The target was a bacterial YgjP-like metallopeptidase domain-containing protein.

Target sequence: MSEVNSKNRFKQRVHEWAEKLDVQVVWLGVRPMKNKWASCSTEGHLNFNTELLDMDEPVWDYVIVHELLHFSVPNHGKLWKSLMRAHLGEYEACEKELRQKVQNKI

Starting minibinder sequence: NMSLREFFRRSKYYKSARALLPFFIEYVKKNPEDFSEEDSDALALFLVKGRRKAFLRLLKKIVNQ

The predicted pose of the binder on its target:
Amino acid sequence: MSEVNSKNRFKQRVHEWAEKLDVQVVWLGVRPMKNKWASCSTEGHLNFNTELLDMDEPVWDYVIVHELLHFSVPNHGKLWKSLMRAHLGEYEACEKELRQKVQNKI
Amino acid sequence: NMSLREFFRRSKYYKSARALLPFFIEYVKKNPEDFSEEDSDALALFLVKGRRKAFLRLLKKIVNQ
Repeated sequence: MSEVNSKNRFKQRVHEWAEKLDVQVVWLGVRPMKNKWASCSTEGHLNFNTELLDMDEPVWDYVIVHELLHFSVPNHGKLWKSLMRAHLGEYEACEKELRQKVQNKI
Repeated sequence: NMSLREFFRRSKYYKSARALLPFFIEYVKKNPEDFSEEDSDALALFLVKGRRKAFLRLLKKIVNQ
């Protein structure tokens, strides 16, 4: 799949999740990033790492929901974990995989 | 300021509990230590999938405190 097509599909997936989660996305970028997969500002500016474009949709969903839930729940406490499980099912395998990939780059 | 307990006591029906939801979410955000993992899952399942039985049990538990 071309990078342009994957980028468009990824951005569309972000908007689909934002609608489901009732989150207003003010700005959405996909760009190279160091040592993280995503970032968001309190004003709704979202950035995602271009390396995600080569990954499968379950991985996309994990990263997207992880970032979007912080508009409602700012920490990784019990409620955040419960919401992740409710939206995605078991998510910890994706979390472990992505954490390992960051560690392998260092 | 009406306490969560007093507010829930005024709710007679499940549909009225939806009007309380924004206040309940704020309470959980500010007091995460007051909720077990089971309580948190009950809230999350209600918010995401509409599963109300466990959530109604949680509301009754709070009212009876």

All structures and outcomes here came from computed predictions rather than from measurements.

## Variant 1: S40W and A44N

Both changes lay in binder helix 3. S40 packed against target K78 and hydrogen-bonded to target S82 and the backbone of K78 and L79, while A44 rested on target S82 and L83. Scored against the target, the variant showed a predicted loss in affinity, and the starting design remained the parent sequence. No reliable bound structure emerged. The larger side chains may have crowded a close fit, and tryptophan also removed serine's hydrogen-bonding hydroxyl.

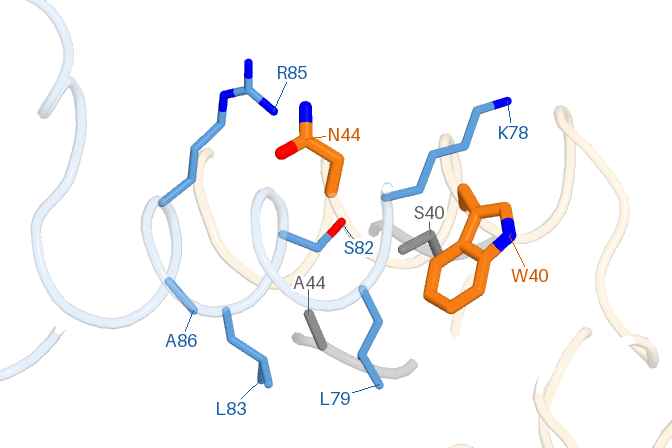
S40W and A44N are shown with old side chains in gray, new ones in orange, and target K78, L79, S82 and L83 in blue. Here and below, any dashes link polar atoms that lie close in one sampled model; the description keeps to bonds found in a majority of the models.

## Variant 2: L43I and A44K

In helix 3, L43 lay against target L79, and its neighbour A44 against target S82 and L83. Predicted affinity was lower than for the parent sequence, which was kept. The binder could not be placed with confidence. A long, charged lysine plausibly fitted poorly beside target L83, although isoleucine's branching near the backbone could also have disturbed the helix.

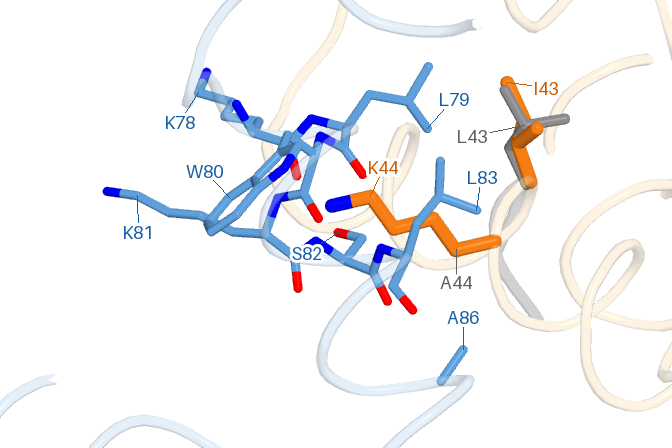
L43I and A44K are laid onto the earlier design's pose, near target L79, S82 and L83.

## Variant 3: A44Q and L47M

A44 contacted target S82 and L83, while L47, one helical turn along, only grazed L83. In this binder, the pair reduced predicted binding and was dropped. The bound arrangement was uncertain. Glutamine was another larger, polar replacement for A44, which suggested limited room there, though each had come with a second change.

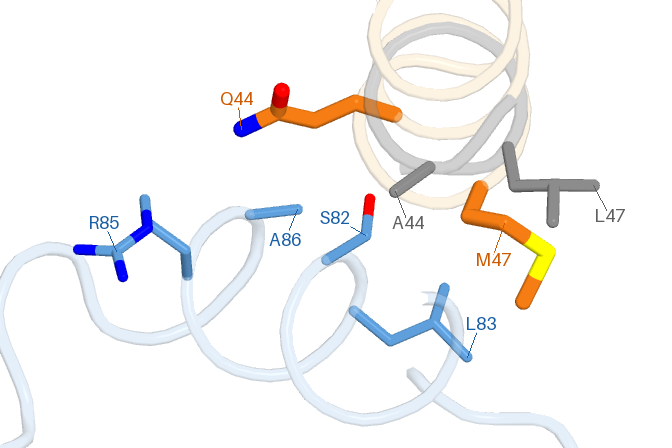
A44Q and L47M appear with target S82, L83, R85 and A86.

## Variant 4: D41G and L43V

D41 in helix 3 formed a salt bridge with target R85 and hydrogen-bonded to target S82 through both backbone and side chain. L43 touched target L79. Carrying these changes, the binder was predicted to bind worse than the parent sequence, which stayed in place. No dependable complex was modelled. Glycine removed the carboxylate that had paired with R85, and both new residues generally favour helices less, so lost contacts and a less stable helix were both possible causes.

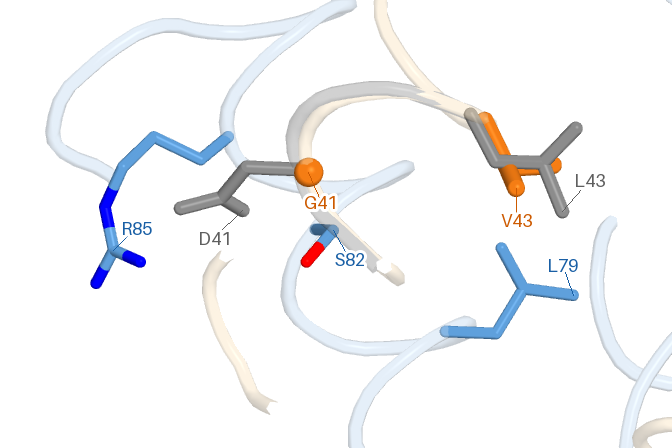
D41G and L43V are drawn with target L79, S82 and R85.

## Variant 5: E37Q and V48H

Early in helix 3, E37 made a salt bridge with target R85, and three turns later V48 sat against target A86 and H87. Following these changes, the binder was expected to bind less tightly, and neither was retained. Its position on the target was unresolved. Glutamine lacked the charge for a salt bridge, and histidine may have been too bulky or polar for valine's place.

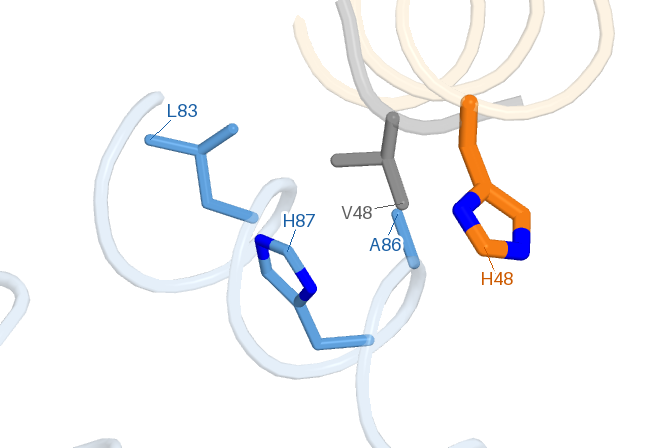
V48H is laid onto the earlier design's pose beside target L83, A86 and H87.

## Variant 6: S36D and A44T

S36, in the loop before helix 3, brushed target K78, while A44 met target S82 and L83. For predicted binding, the pair was harmful, so the parent sequence stood. There was no trustworthy structure to show whether aspartate reached K78. Even threonine's modest extra bulk may have been too much at position 44, but the loop change could have contributed.

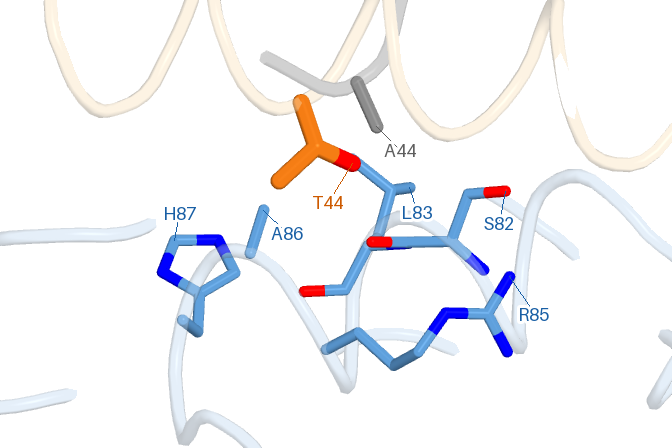
A44T is overlaid on the earlier design's pose near target S82, L83 and A86.

## Variant 7: V28A and K53G

V28 in helix 2 made only glancing contact with target L79, and K53 in helix 4 had no persistent target partner. Assessed against the target, the variant showed a predicted gain in affinity and became the parent sequence. Neither A28 nor G53 touched the target consistently, so their contacts did not explain the gain.

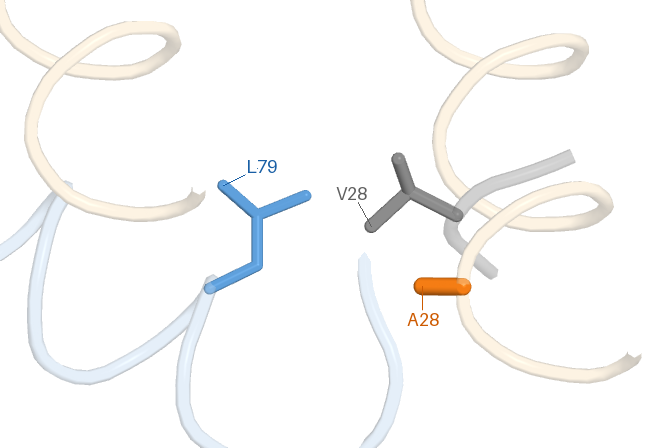
V28A is shown beside target L79.

## Variant 8: S36D and S40M

Loop residue S36 lightly touched target K78, and S40 in helix 3 hydrogen-bonded to target K78, L79 and S82. Computed affinity was much lower than for the new parent sequence, and the pair was discarded. No convincing binding arrangement was found. Methionine could not replace serine's side-chain hydrogen bonds, and aspartate added charge to an already acidic stretch of the binder, but the loss could not be assigned to either alone.

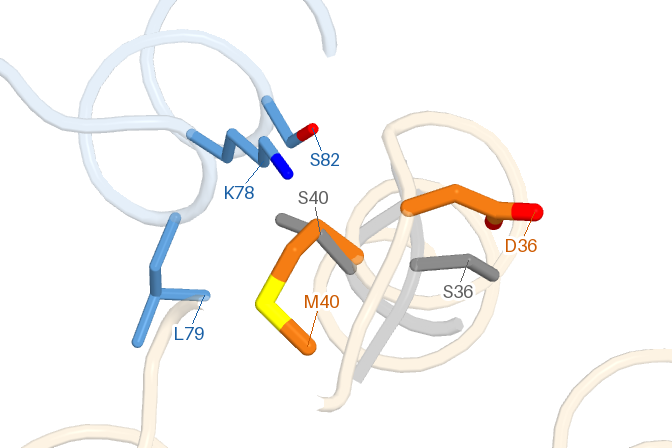
S36D and S40M appear with target K78, L79 and S82.

## Variant 9: A44V and V48Y

On one face of helix 3, A44 contacted target S82 and L83, and V48 contacted target A86 and H87. In this binder, the changes sharply reduced predicted binding and were not kept. The complex could not be modelled reliably. Both side chains grew, which may have held the helix away from the target even though position 44 stayed nonpolar.

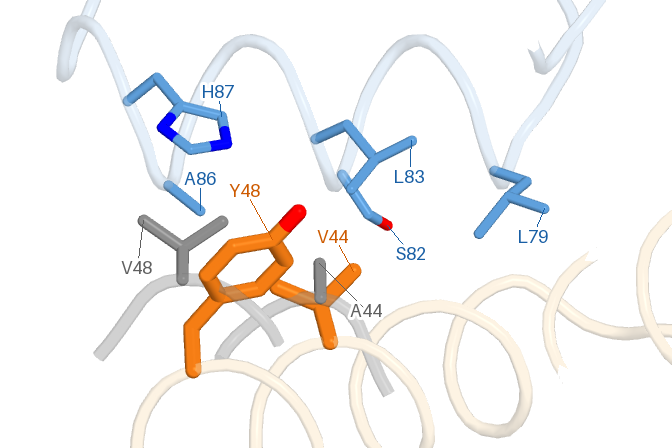
A44V and V48Y are drawn with target S82, L83, A86 and H87.

## Variant 10: S36N and E37I

In this parent sequence, loop residue S36 skimmed target K78, and E37 in helix 3 only grazed target K78 and S82. Carrying both changes, the binder was predicted to bind far worse than the parent sequence, which was retained. Its placement was uncertain, and such faint original contacts did not account for the size of the loss. Isoleucine may have cost a longer-range attraction to the positive charges of target K78 and R85.

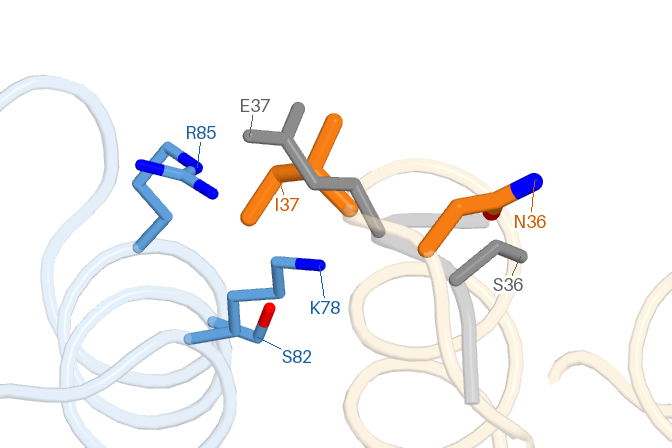
S36N and E37I are shown near target K78, S82 and R85.

## Variant 11: S40M and L43M

Within helix 3, S40 hydrogen-bonded to target S82 and the backbone of K78 and L79, while L43 leaned on target L79. Following these changes, the binder was expected to bind more tightly, and it became the parent sequence.

M40 packed against target K78 and L79, whereas M43 made no lasting contact. The binder shifted, gaining hydrogen bonds from K29 to the backbone of target S72, as seen in the starting design, and from the P32 backbone to target K78. Flexible nonpolar packing and these bonds may have outweighed the lost hydroxyl. Because S40M had fared badly alongside S36D in the same parent sequence, the accompanying change evidently mattered.

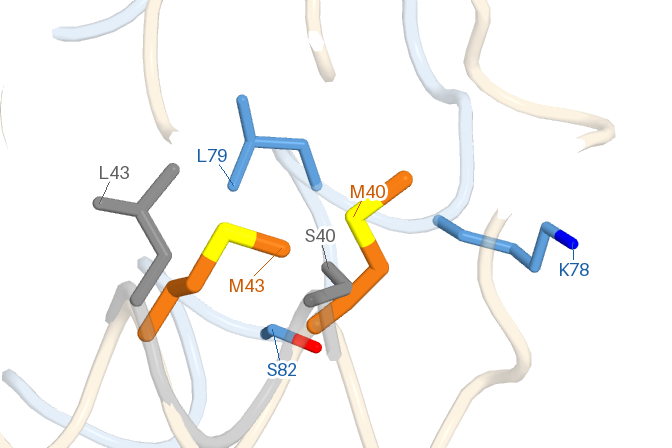
S40M and L43M appear beside target K78, L79 and S82.

## Variant 12: A28W and D41Y

A28 in helix 2 just reached target L79, while D41 in helix 3 held its hydrogen bonds to target S82 and its salt bridge to R85. For predicted binding, the pair was very harmful, leaving the parent sequence unchanged. No reliable pose emerged. As with D41G, removal of the carboxylate was a likely cost, and either aromatic side chain could also have caused crowding.

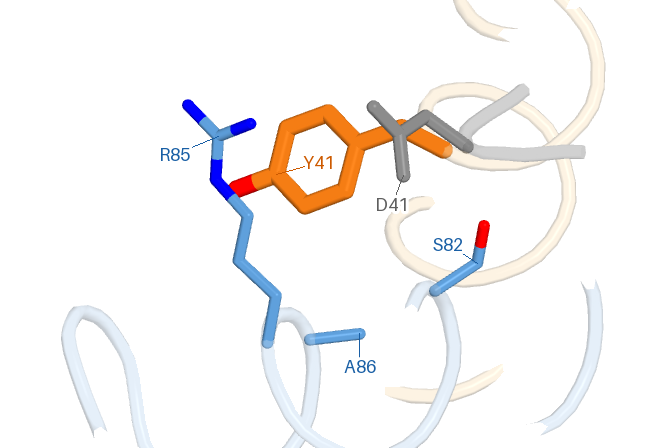
D41Y is drawn with target S82, R85 and A86.

## Variant 13: A44T and V48L

In helix 3, A44 still lay against target S82 and L83, and V48 against target A86 and H87. Scored against the target, the variant showed a large predicted loss in affinity and was set aside. Its bound structure was unresolved. These enlargements were modest, which suggested that this helix face needed a precise fit, although the two effects were not separated.

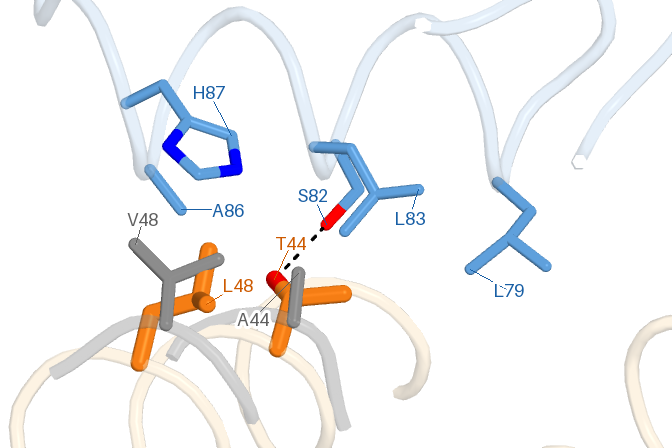
A44T and V48L are shown with target S82, L83, A86 and H87.

## Variant 14: A19P and S36D

A19 in helix 2 had no regular target contact, and loop residue S36 brushed target K78. Modelled affinity was lower than for the parent sequence, so neither change was carried forward.

P19 likewise lacked a stable partner, and D36 only brushed K78, forming no salt bridge. Elsewhere, binder R18 gained a hydrogen bond to the backbone of target K20, binder F24 and I25 settled against target L79 and L83 respectively, and A44 lost contact with L83. Proline may have distorted helix 2 at a cost that the added contacts did not repay.

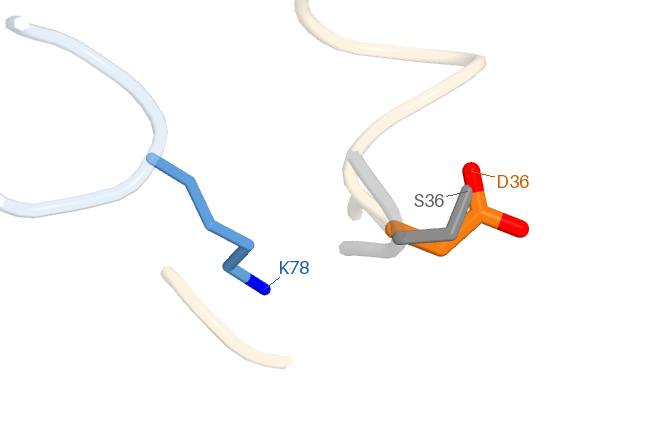
S36D appears beside target K78.

## Variant 15: K29L and E33K

K29 in helix 2 hydrogen-bonded to the backbone of target S72, and loop residue E33 had marginal contact with target K78. In this binder, the changes reduced predicted binding and were dropped.

L29 packed against target P74 and L79, while K33 had no consistent contact. Binder F24 gained packing with target L79, and I25 with target S72 and L83. This extra packing perhaps failed to replace lysine's hydrogen bond, or the charge reversal at position 33 was unfavourable near target K78.

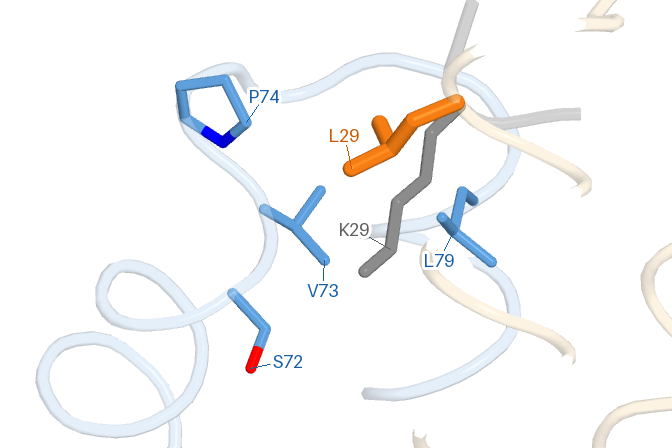
K29L is drawn with target S72, V73, P74 and L79.

## Variant 16: R18K and A42K

Neither R18 in helix 2 nor A42 in helix 3 made sustained contact with the target. Carrying the two lysines, the binder was predicted to bind far better than the parent sequence, and replaced it.

Neither lysine engaged the target steadily. Binder F24 and A28 gained packing against target L79, and I25 against target L83, while A44 lost its L83 contact. An indirect effect on the seating of helix 2 was possible. However, similar F24 and I25 contacts had appeared in variants 14 and 15, so those alone did not explain the gain.

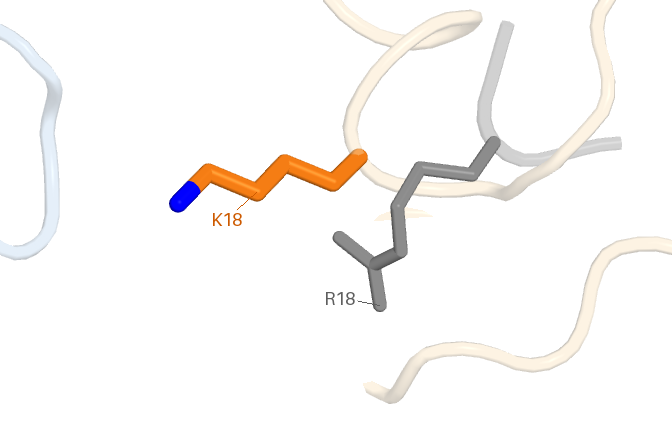
R18K is shown with the old binder laid onto the new pose and no target residue close enough to draw.

## Variant 17: F24W and A44E

F24 in helix 2 now rested on target L79, and A44 in helix 3 on target S82. Following these changes, the binder was expected to bind much less tightly, and the parent sequence was kept. No dependable placement was obtained. Glutamate fitted the pattern of apparent crowding at position 44, although the larger tryptophan may also have upset packing at target L79.

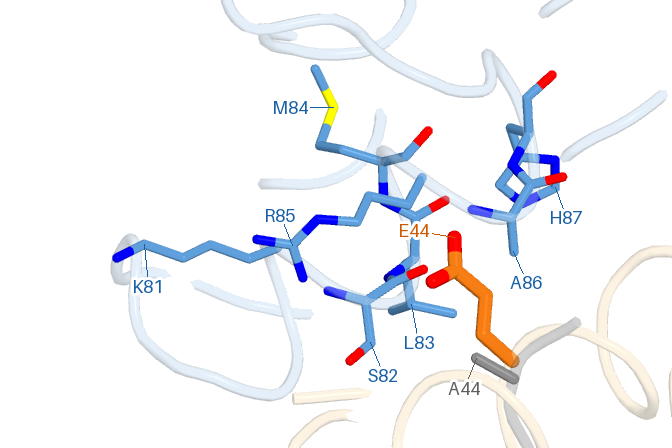
A44E is laid onto the earlier design's pose near target S82, L83, R85 and A86.

## Variant 18: F35Y and E37Y

Loop residue F35 hydrogen-bonded through its backbone to target K78. E37 in helix 3 lay against K78 and formed a salt bridge with target R85. For predicted binding, the pair was harmful and was not adopted. Y35 preserved the backbone bond, and Y37 still touched K78 but lost the salt bridge. That missing charge pair was the likeliest cause, consistent with the variants containing E37Q and E37I.

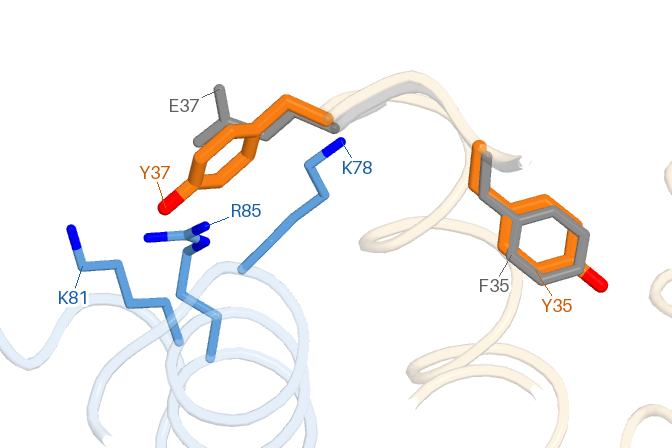
F35Y and E37Y appear with target K78, K81 and R85.

## The final design and what the predictions favoured

The best design was variant 16, which had accumulated V28A, K53G, S40M, L43M, R18K and A42K. It had a confidently modelled interface and was predicted to bind far better than the starting design.

Final sequence: NMSLREFFRRSKYYKSAKALLPFFIEYAKKNPEDFSEEDMDKMALFLVKGRRGAFLRLLKKIVNQ

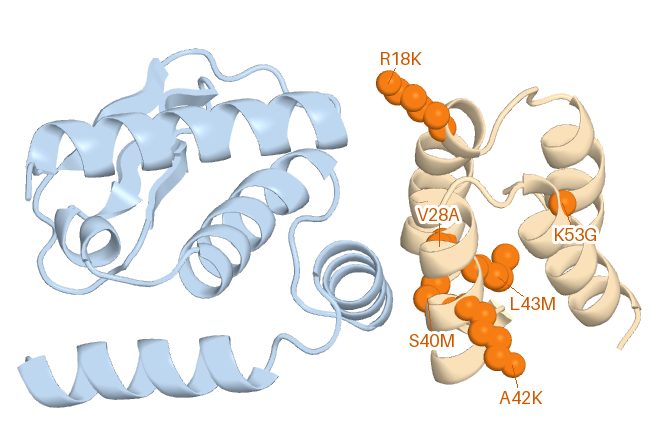
The whole final complex is shown with the target in pale blue, the binder in pale orange, and side chains that differ from the start as orange spheres.

The predictions favoured nonpolar packing around target L79 and L83, supplied by binder F24, I25, A28 and M40, with L45 and V48 covering target A86 and V48 also reaching H87. Polar contacts bordered this patch. Acidic side chains at binder positions 37 and 41 paired with target R85, D41 also hydrogen-bonded to target S82, K29 bonded to the backbone of target S72, and the backbones of P32 and F35 held target K78.

They also favoured keeping alanine at position 44 and valine at 48, since every variant that enlarged either lost predicted affinity. Because all changes came in pairs, these preferences remained inferences. On that evidence, the things to avoid were extra bulk at 44 and 48, loss of negative charge at 37 or 41 and, more tentatively, proline in helix 2 or loss of the hydrogen-bond donor at 29.